Student: The target is a bacterial peptidase C39 domain-containing protein: MLEPVVQEEATGCGIASVANILGKTYSEMKAVANAMGIHAPDKSLWSDTQYVRRMLSSAGVKTSADETPFESWEALPNLALLSIKHHQEEGKDYWHWVVFKRVGGQPFVLDSASYLPSNIRQDFDAMQPKWFIEVENA

The starting nanobody, numbered sequentially, is: EVQLVESGGGVVQPGGSLRLSCVASRISYNMLVMAWYRQTPGNQRDWLATITREGGADYADSVKGRFTVSRDNAKNTVYLQMNSLRPEDTALYYCRDFFRNYWGQGTLVTVSS

The two are predicted to dock like this:
């Protein structure tokens, strides 16, 4: 049963994506993130992949150690953090975090962006993920 | 099953202080992220503070600077120190194991002159 999280901060997609994985609201997950020193407006995090791992670890949820290049939607694990909307500014990579999840074999993307008509996406051809982090089910 | 038990509630005058405690029922229980909430009649539970296992904390704006959350992991106990209490702090106070969704039964705090 999918109840997607909508991010409540402009740069909050990492917090929102972890909230989607852990079944928490944005504000609930933000409270944990901020207690760990993780703040959505912190620009140092916008090119960083470790803070989402730290948040999942605080809940006892393990992730793969490295980012895995995206090859196909069929090859994805059943639960993953994906990077989409890649762009560069002055040689630094930036992206938008989303969650890939299979429910009963059906693939979904949970995308927290506040401007979307639906935060449960299946328009796979419109998304161009670059890499993913596998999230282990607890 | 683990039970969380809050204590330390009572009646206090405005400007006073109280220290709430929340203890887990089993010695082997490993508290991870813990939080405090409060509830007034007819309203949803309001988040107040969150504390990580390592002691990092965050607070709702309404209590920041007046309330302090702390923990003693050896005693499986989390505390809420409440200072400069106001009548609007009157509520039933709950602790929560944040990710496991265990809640205590609450301890009542009444702030009245």
């Amino acid at each position: 049963m999918l109840e997607p999280v909508v991010q409540e901060e402009a740069t909050g997609c990492g917090i929102a994506s972890v909230a989607n994985i852990l079944g928490k609201t944005y504000s609930e997950m933000k409270a944990v993130a901020n207690a760990m020193g993780i703040h959505a407006p912190d620009k140092s995090l916008w090119s960083d992949t470790q803070y989402v791992r730290r948040m999942l670890s605080s809940a006892g949820v393990k992730t793969s150690a490295d980012e895995t290049p995206f090859e196909s939607w069929e090859a994805l694990p059943n639960l993953a953090l994906l990077s989409i909307k890649h762009h560069q500014e002055e040689g630094k990579d930036y992206w938008h975090w989303v969650v890939f999840k299979r429910v009963g074999g059906q693939p979904f993307v949970l995308d927290s962006a506040s401007y979307l008509p639906s935060n449960i996406r299946q328009d796979f051809d419109a998304m161009q993920p670059k890499w993913f982090i596998e999230v282990e089910n607890a | 099953e683990v039970q969380l038990v809050e204590s330390g509630g009572g009646v206090v005058q405005p400007g006073g202080s109280l220290r709430l405690s929340c203890v887990a029922s089993r010695i082997s229980y490993n508290m991870l992220v813990m939080a405090w909430y409060r509830q007034t009649p007819g309203n949803q539970r309001d988040w107040l503070a969150t504390i990580t296992r390592e002691g990092g904390a965050d607070y709702a704006d309404s209590v920041k600077g007046r309330f302090t959350v702390s923990r003693d992991n050896a005693k499986n106990t989390v505390y809420l120190q409440m200072n400069s209490l106001r009548p609007e702090d009157t509520a039933l106070y709950y602790c929560r194991d944040f990710f496991r969704n265990y809640w205590g039964q609450g301890t009542l705090v009444t702030v009245s002159s």

All structures and binding effects here are computed rather than measured.

The first step is Asp58Ala in the binder's CDR2, where the aspartate rests against target Asn34 and Ala35. What happens?

Tutor: Predicted binding is about the same, so the start remains the working design. Alanine keeps both contacts, suggesting that they need no charge.

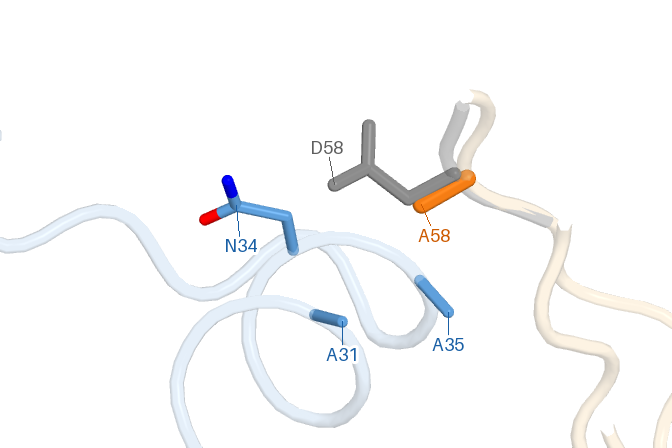
Asp58Ala beside target Ala31, Asn34 and Ala35, with the old side chain gray, the new one orange and target residues blue. Here and below, any dashes link polar atoms that lie close in one sampled model; the text counts only contacts that most of the models share.

Student: And Gly56Asp/Phe98Ser? Gly56 in CDR2 grazes target Ala35. Phe98 in CDR3 lies against target Lys24, Glu28 and Val32, with a backbone hydrogen bond to that lysine.

Tutor: The pair is expected to hurt badly and is dropped. No reliable bound structure emerges. Lost aromatic packing or the added charge could be responsible.

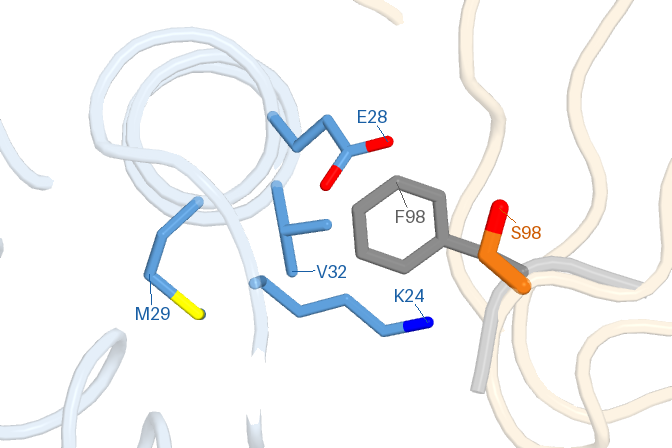
Phe98Ser, laid onto the earlier pose, near target Lys24, Glu28 and Val32.

Student: What about Thr52Ile in CDR2, where threonine touches target Ala35?

Tutor: It is predicted to bind far better and joins the working design. Isoleucine reaches target Met36 as well as Ala35, probably covering more of this helix's nonpolar surface.

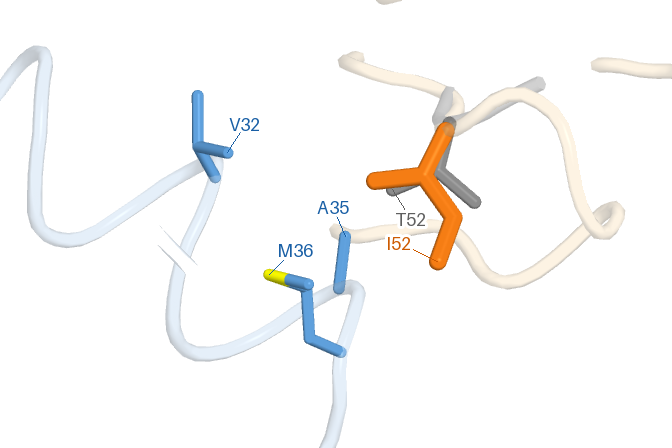
Thr52Ile with target Val32, Ala35 and Met36.

Student: Next is Ser28Asp/Asp58Ala. The binder's Ser28, in CDR1, makes no lasting contact, while Asp58 meets target Asn34 and Ala35.

Tutor: The predicted effect is neutral, and neither edit is kept. The new aspartate also stays out of the interface, and alanine preserves both contacts.

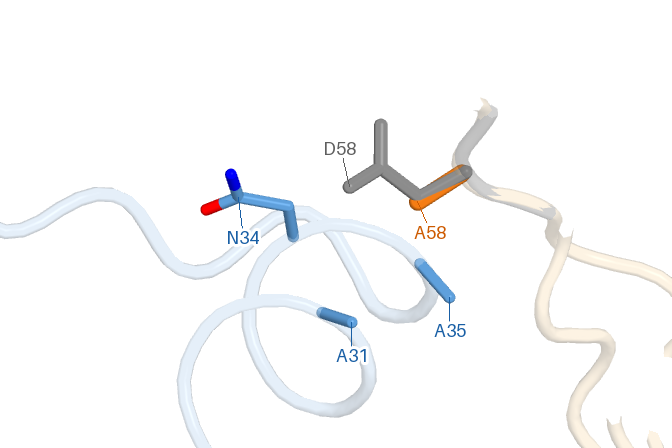
Asp58Ala near target Ala31, Asn34 and Ala35.

Student: How does Thr50Ile/Phe98Arg fare? Thr50 in CDR2 now touches target Ala31 and Val32, and Phe98 still contacts target Lys24, Glu28 and Val32.

Tutor: It is predicted to bind much worse, with no dependable placement, and is discarded. Isoleucine might crowd the helix, or target Lys24 might repel arginine; this step cannot separate the two.

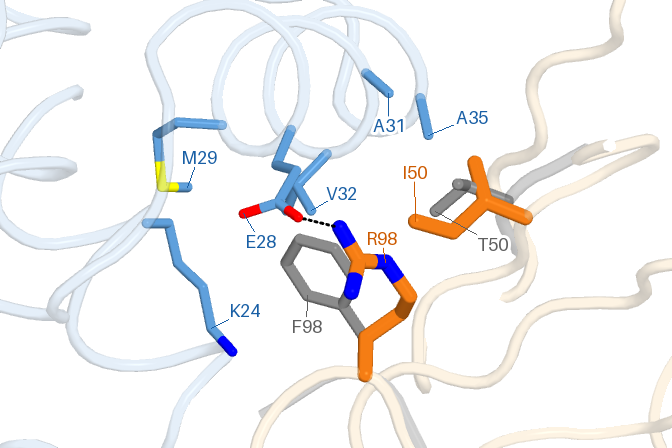
Thr50Ile/Phe98Arg with target Lys24, Glu28, Ala31 and Val32.

Student: What of Asp58Asn, at the position against target Asn34 and Ala35?

Tutor: The predicted effect is strongly negative, so aspartate stays. Asparagine keeps both neighbours, but binder Thr50 loses target Ala31. That hints at a shifted fit, though it hardly explains so large an effect.

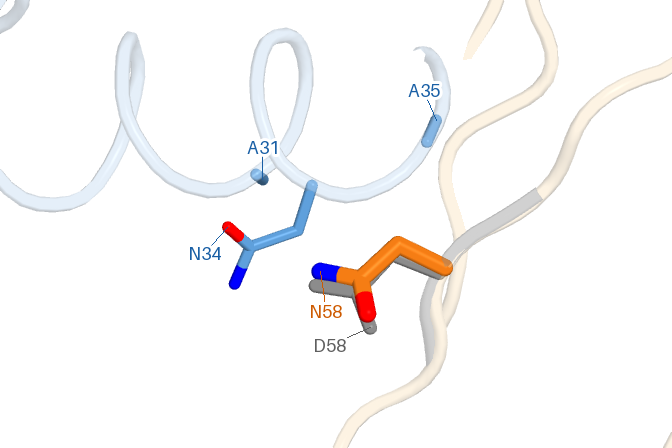
Asp58Asn beside target Ala31, Asn34 and Ala35.

Student: And Ile52Leu? The isoleucine sits on target Ala35 and Met36.

Tutor: That is expected to hurt greatly, and Ile52 is retained. Leucine touches the same pair, yet binder Thr50 again loses target Ala31. Branching next to the backbone, which threonine and isoleucine share, may seat the loop better.

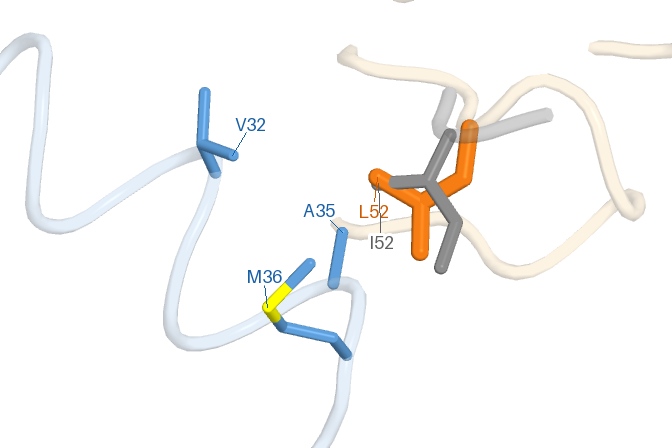
Ile52Leu against target Val32, Ala35 and Met36.

Student: Then comes Asp58Ala/Phe98Leu. Asp58 touches target Asn34 and Ala35, and Phe98 touches target Lys24, Glu28 and Val32.

Tutor: This variant is predicted to bind far better, and both edits enter the working design. Ala58 adds target Ala31. Leu98 gives up target Val32 but keeps its other contacts, including the backbone hydrogen bond. The smaller side chains may let the helix settle closer. Asp58Ala was neutral earlier, which points to leucine or the combination, but leucine is never tried alone.

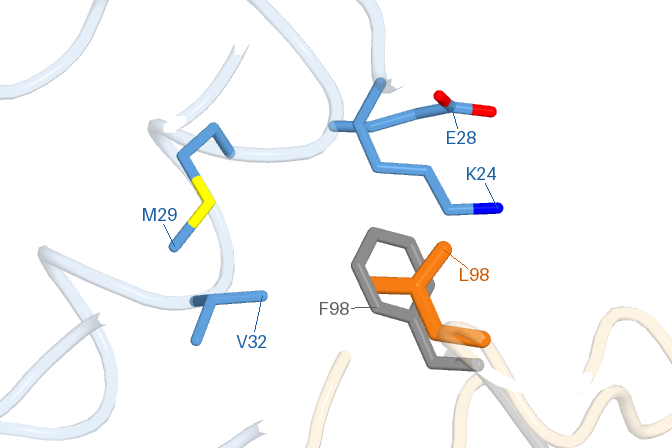
Phe98Leu with target Lys24, Glu28 and Val32.

Student: What does Ala58Asn do, now that alanine meets target Ala31, Asn34 and Ala35?

Tutor: It has a large negative predicted effect, so alanine stays. Asparagine holds only target Ala35, perhaps because its amide fits poorly against the helix.

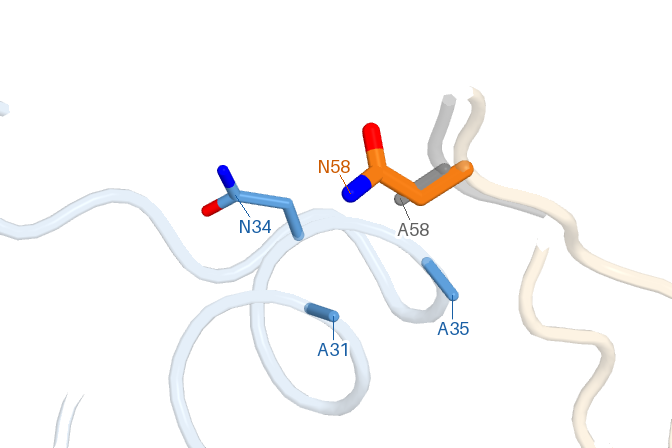
Ala58Asn near target Ala31, Asn34 and Ala35.

Student: And Thr50Asp, replacing the threonine on target Ala31 and Val32?

Tutor: It is expected to hurt severely and is set aside. No convincing complex is modelled, plausibly because burying a carboxylate against nonpolar residues strips away its water without compensation.

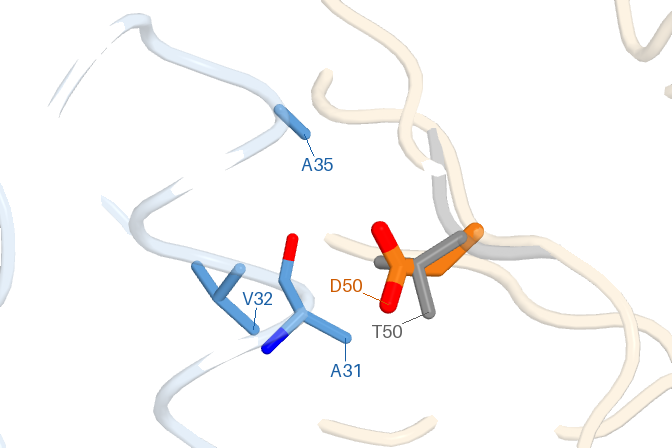
Thr50Asp, placed on the earlier pose, beside target Ala31, Val32 and Ala35.

Student: How about Leu32Gln/Gly56Trp? The binder's Leu32, in CDR1, brushes target Ser58, Ala59 and Gly60, and Gly56 just reaches target Ala35.

Tutor: The pair is predicted to bind far worse and is not kept. Its placement is uncertain. Both steps that replace Gly56 fare poorly, so glycine's size or flexibility may matter, but neither isolates it.

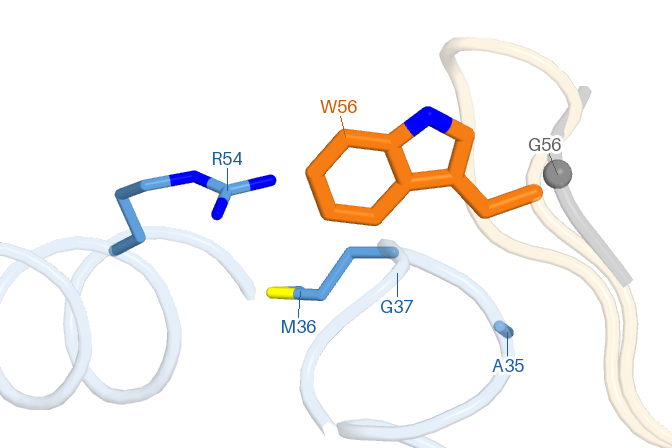
Gly56Trp, overlaid on the earlier pose, near target Ala35, Met36, Gly37 and Arg54.

Student: Next is Leu98Arg/Phe99Lys in CDR3. Leu98 contacts target Lys24 and Glu28, while Phe99 nestles among target Leu22, Lys24, Met29, Val32 and Ala59.

Tutor: The predicted effect is sharply negative, with no trustworthy pose, so both edits are dropped. Two positive charges probably suit this largely hydrophobic patch poorly, especially beside target Lys24.

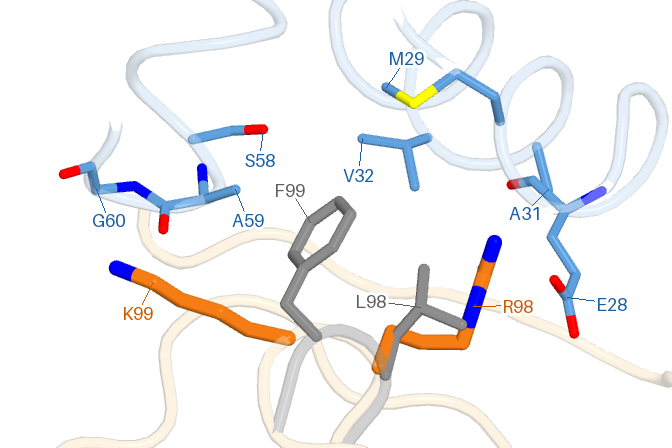
Leu98Arg/Phe99Lys, laid onto the earlier pose, with target Glu28, Met29, Val32 and Ala59.

Student: What about Leu98Ala alone, shortening the side chain on target Lys24 and Glu28?

Tutor: It is predicted to bind much worse, and leucine remains. The backbone hydrogen bond survives, but packing against both residues disappears, and binder Ala58 loses target Ala31. This position seems to need nonpolar bulk.

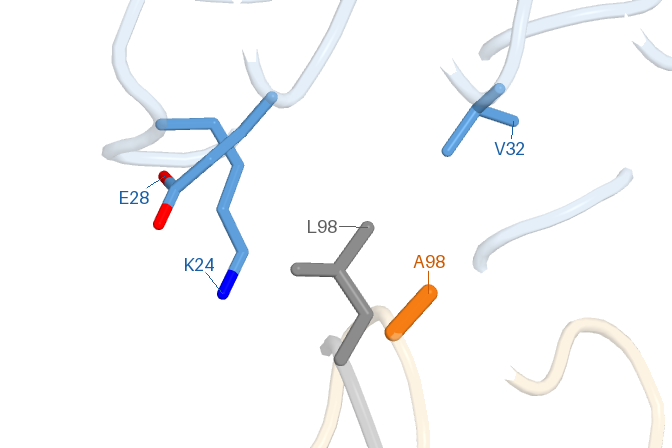
Leu98Ala beside target Lys24, Glu28 and Val32.

Student: And Arg96Gly? This CDR3 arginine forms a salt bridge with target Glu28, but also lies near the positive target Lys24.

Tutor: The edit is expected to hurt a great deal, so arginine stays. Glycine makes no stable contact. The salt bridge likely outweighs the repulsion, and glycine may also loosen the loop.

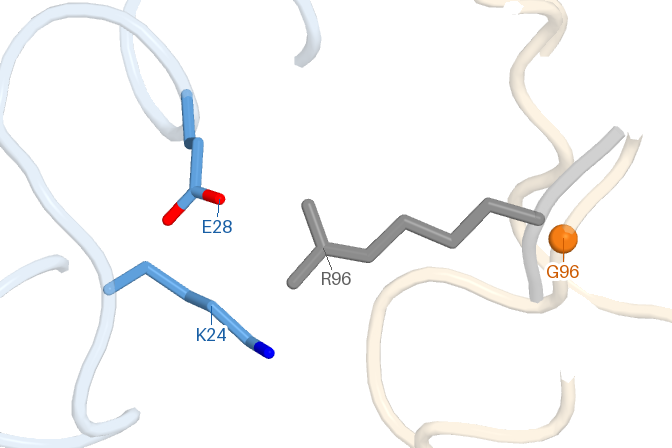
Arg96Gly with target Lys24 and Glu28.

Student: What happens with Leu32Lys, where the binder's leucine skims target Ser58, Ala59 and Gly60?

Tutor: Little change in binding is expected, and the working design keeps leucine. Lysine lightly touches target Ser58 and Gly60; at this edge its charge can presumably stay in water.

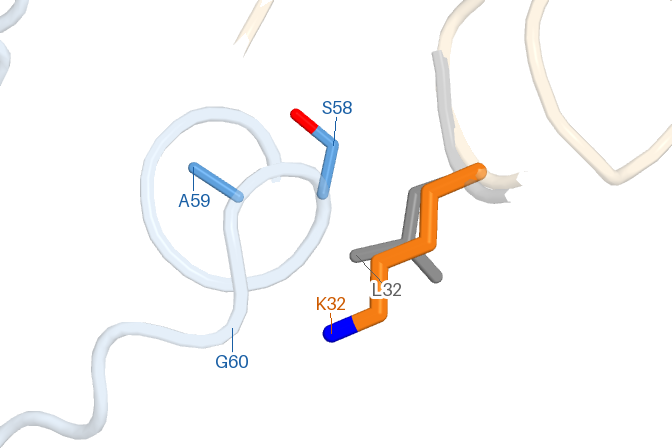
Leu32Lys near target Ser58, Ala59 and Gly60.

Student: And Ala58Gly, where the binder's alanine lies against target Ala31, Asn34 and Ala35?

Tutor: That variant is predicted to bind far worse and is discarded. Glycine only grazes target Ala35, suggesting that alanine's single methyl group supplies useful packing.

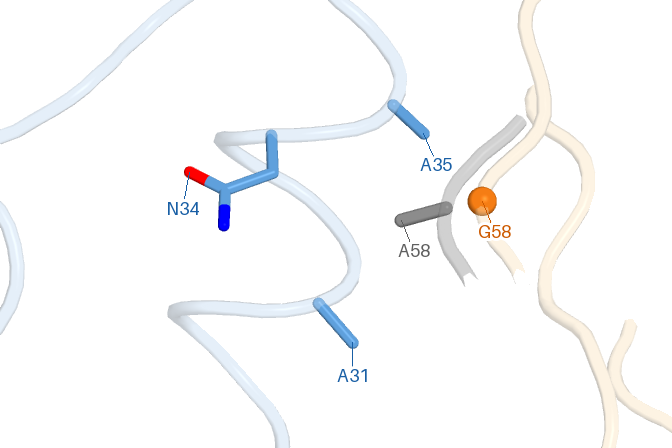
Ala58Gly beside target Ala31, Asn34 and Ala35.

Student: How does Phe99Tyr fare? The binder's ring contacts target Leu22, Lys24, Met29, Val32 and Ala59.

Tutor: The predicted effect is roughly neutral, so phenylalanine stays. Tyrosine keeps target Leu22 and Ala59 and loses the other three, while gaining packing and a hydrogen bond with target Ser58. The gains may offset the losses.

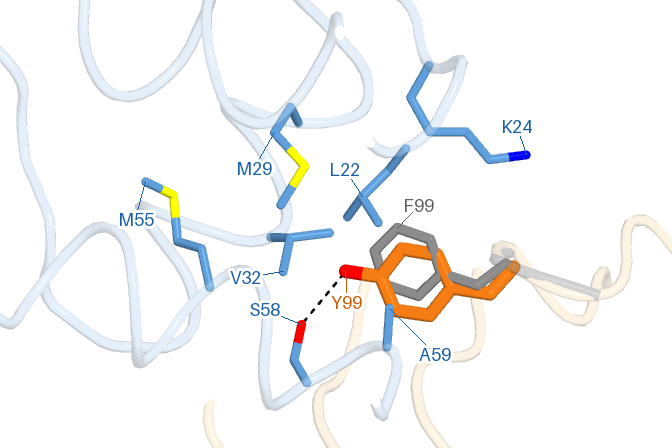
Phe99Tyr among target Leu22, Met29, Val32, Ser58 and Ala59.

Student: Which design is best overall?

Tutor: The one carrying Thr52Ile/Asp58Ala/Phe98Leu, which is predicted to bind far better than the start and has a confidently modelled interface.

Its sequence is: EVQLVESGGGVVQPGGSLRLSCVASRISYNMLVMAWYRQTPGNQRDWLATIIREGGAAYADSVKGRFTVSRDNAKNTVYLQMNSLRPEDTALYYCRDLFRNYWGQGTLVTVSS

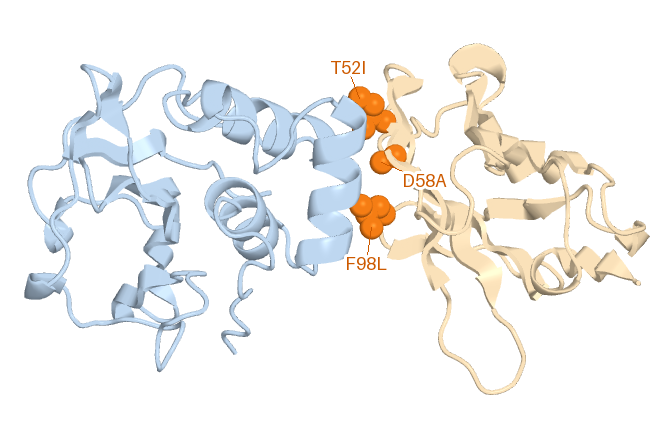
The final complex, with the target pale blue, the binder pale orange and the side chains changed by Thr52Ile/Asp58Ala/Phe98Leu as orange spheres.

Student: So what does this target want from a binder?

Tutor: The predictions favor closely fitted, mostly nonpolar side chains along the target helix from Glu28 to Met36. In the binder's CDR2, that means a small uncharged Thr50, a branched hydrophobic Ile52 and a compact Ala58. In CDR3, they favor Arg96 for its salt bridge to target Glu28, Leu98 against target Lys24 and Glu28, and an aromatic ring at 99, either phenylalanine or tyrosine. Binder Val33 and Trp47 also touch the helix, though no step varies them, and binder position 32 at the rim tolerates lysine.

The predictions argue against aspartate at binder position 50, leucine at 52, asparagine or glycine at 58, and stripping the side chains at 96 or 98. Replacing Gly56 or putting positive charges at 98 and 99 also looks unfavorable, although that evidence comes only from paired edits.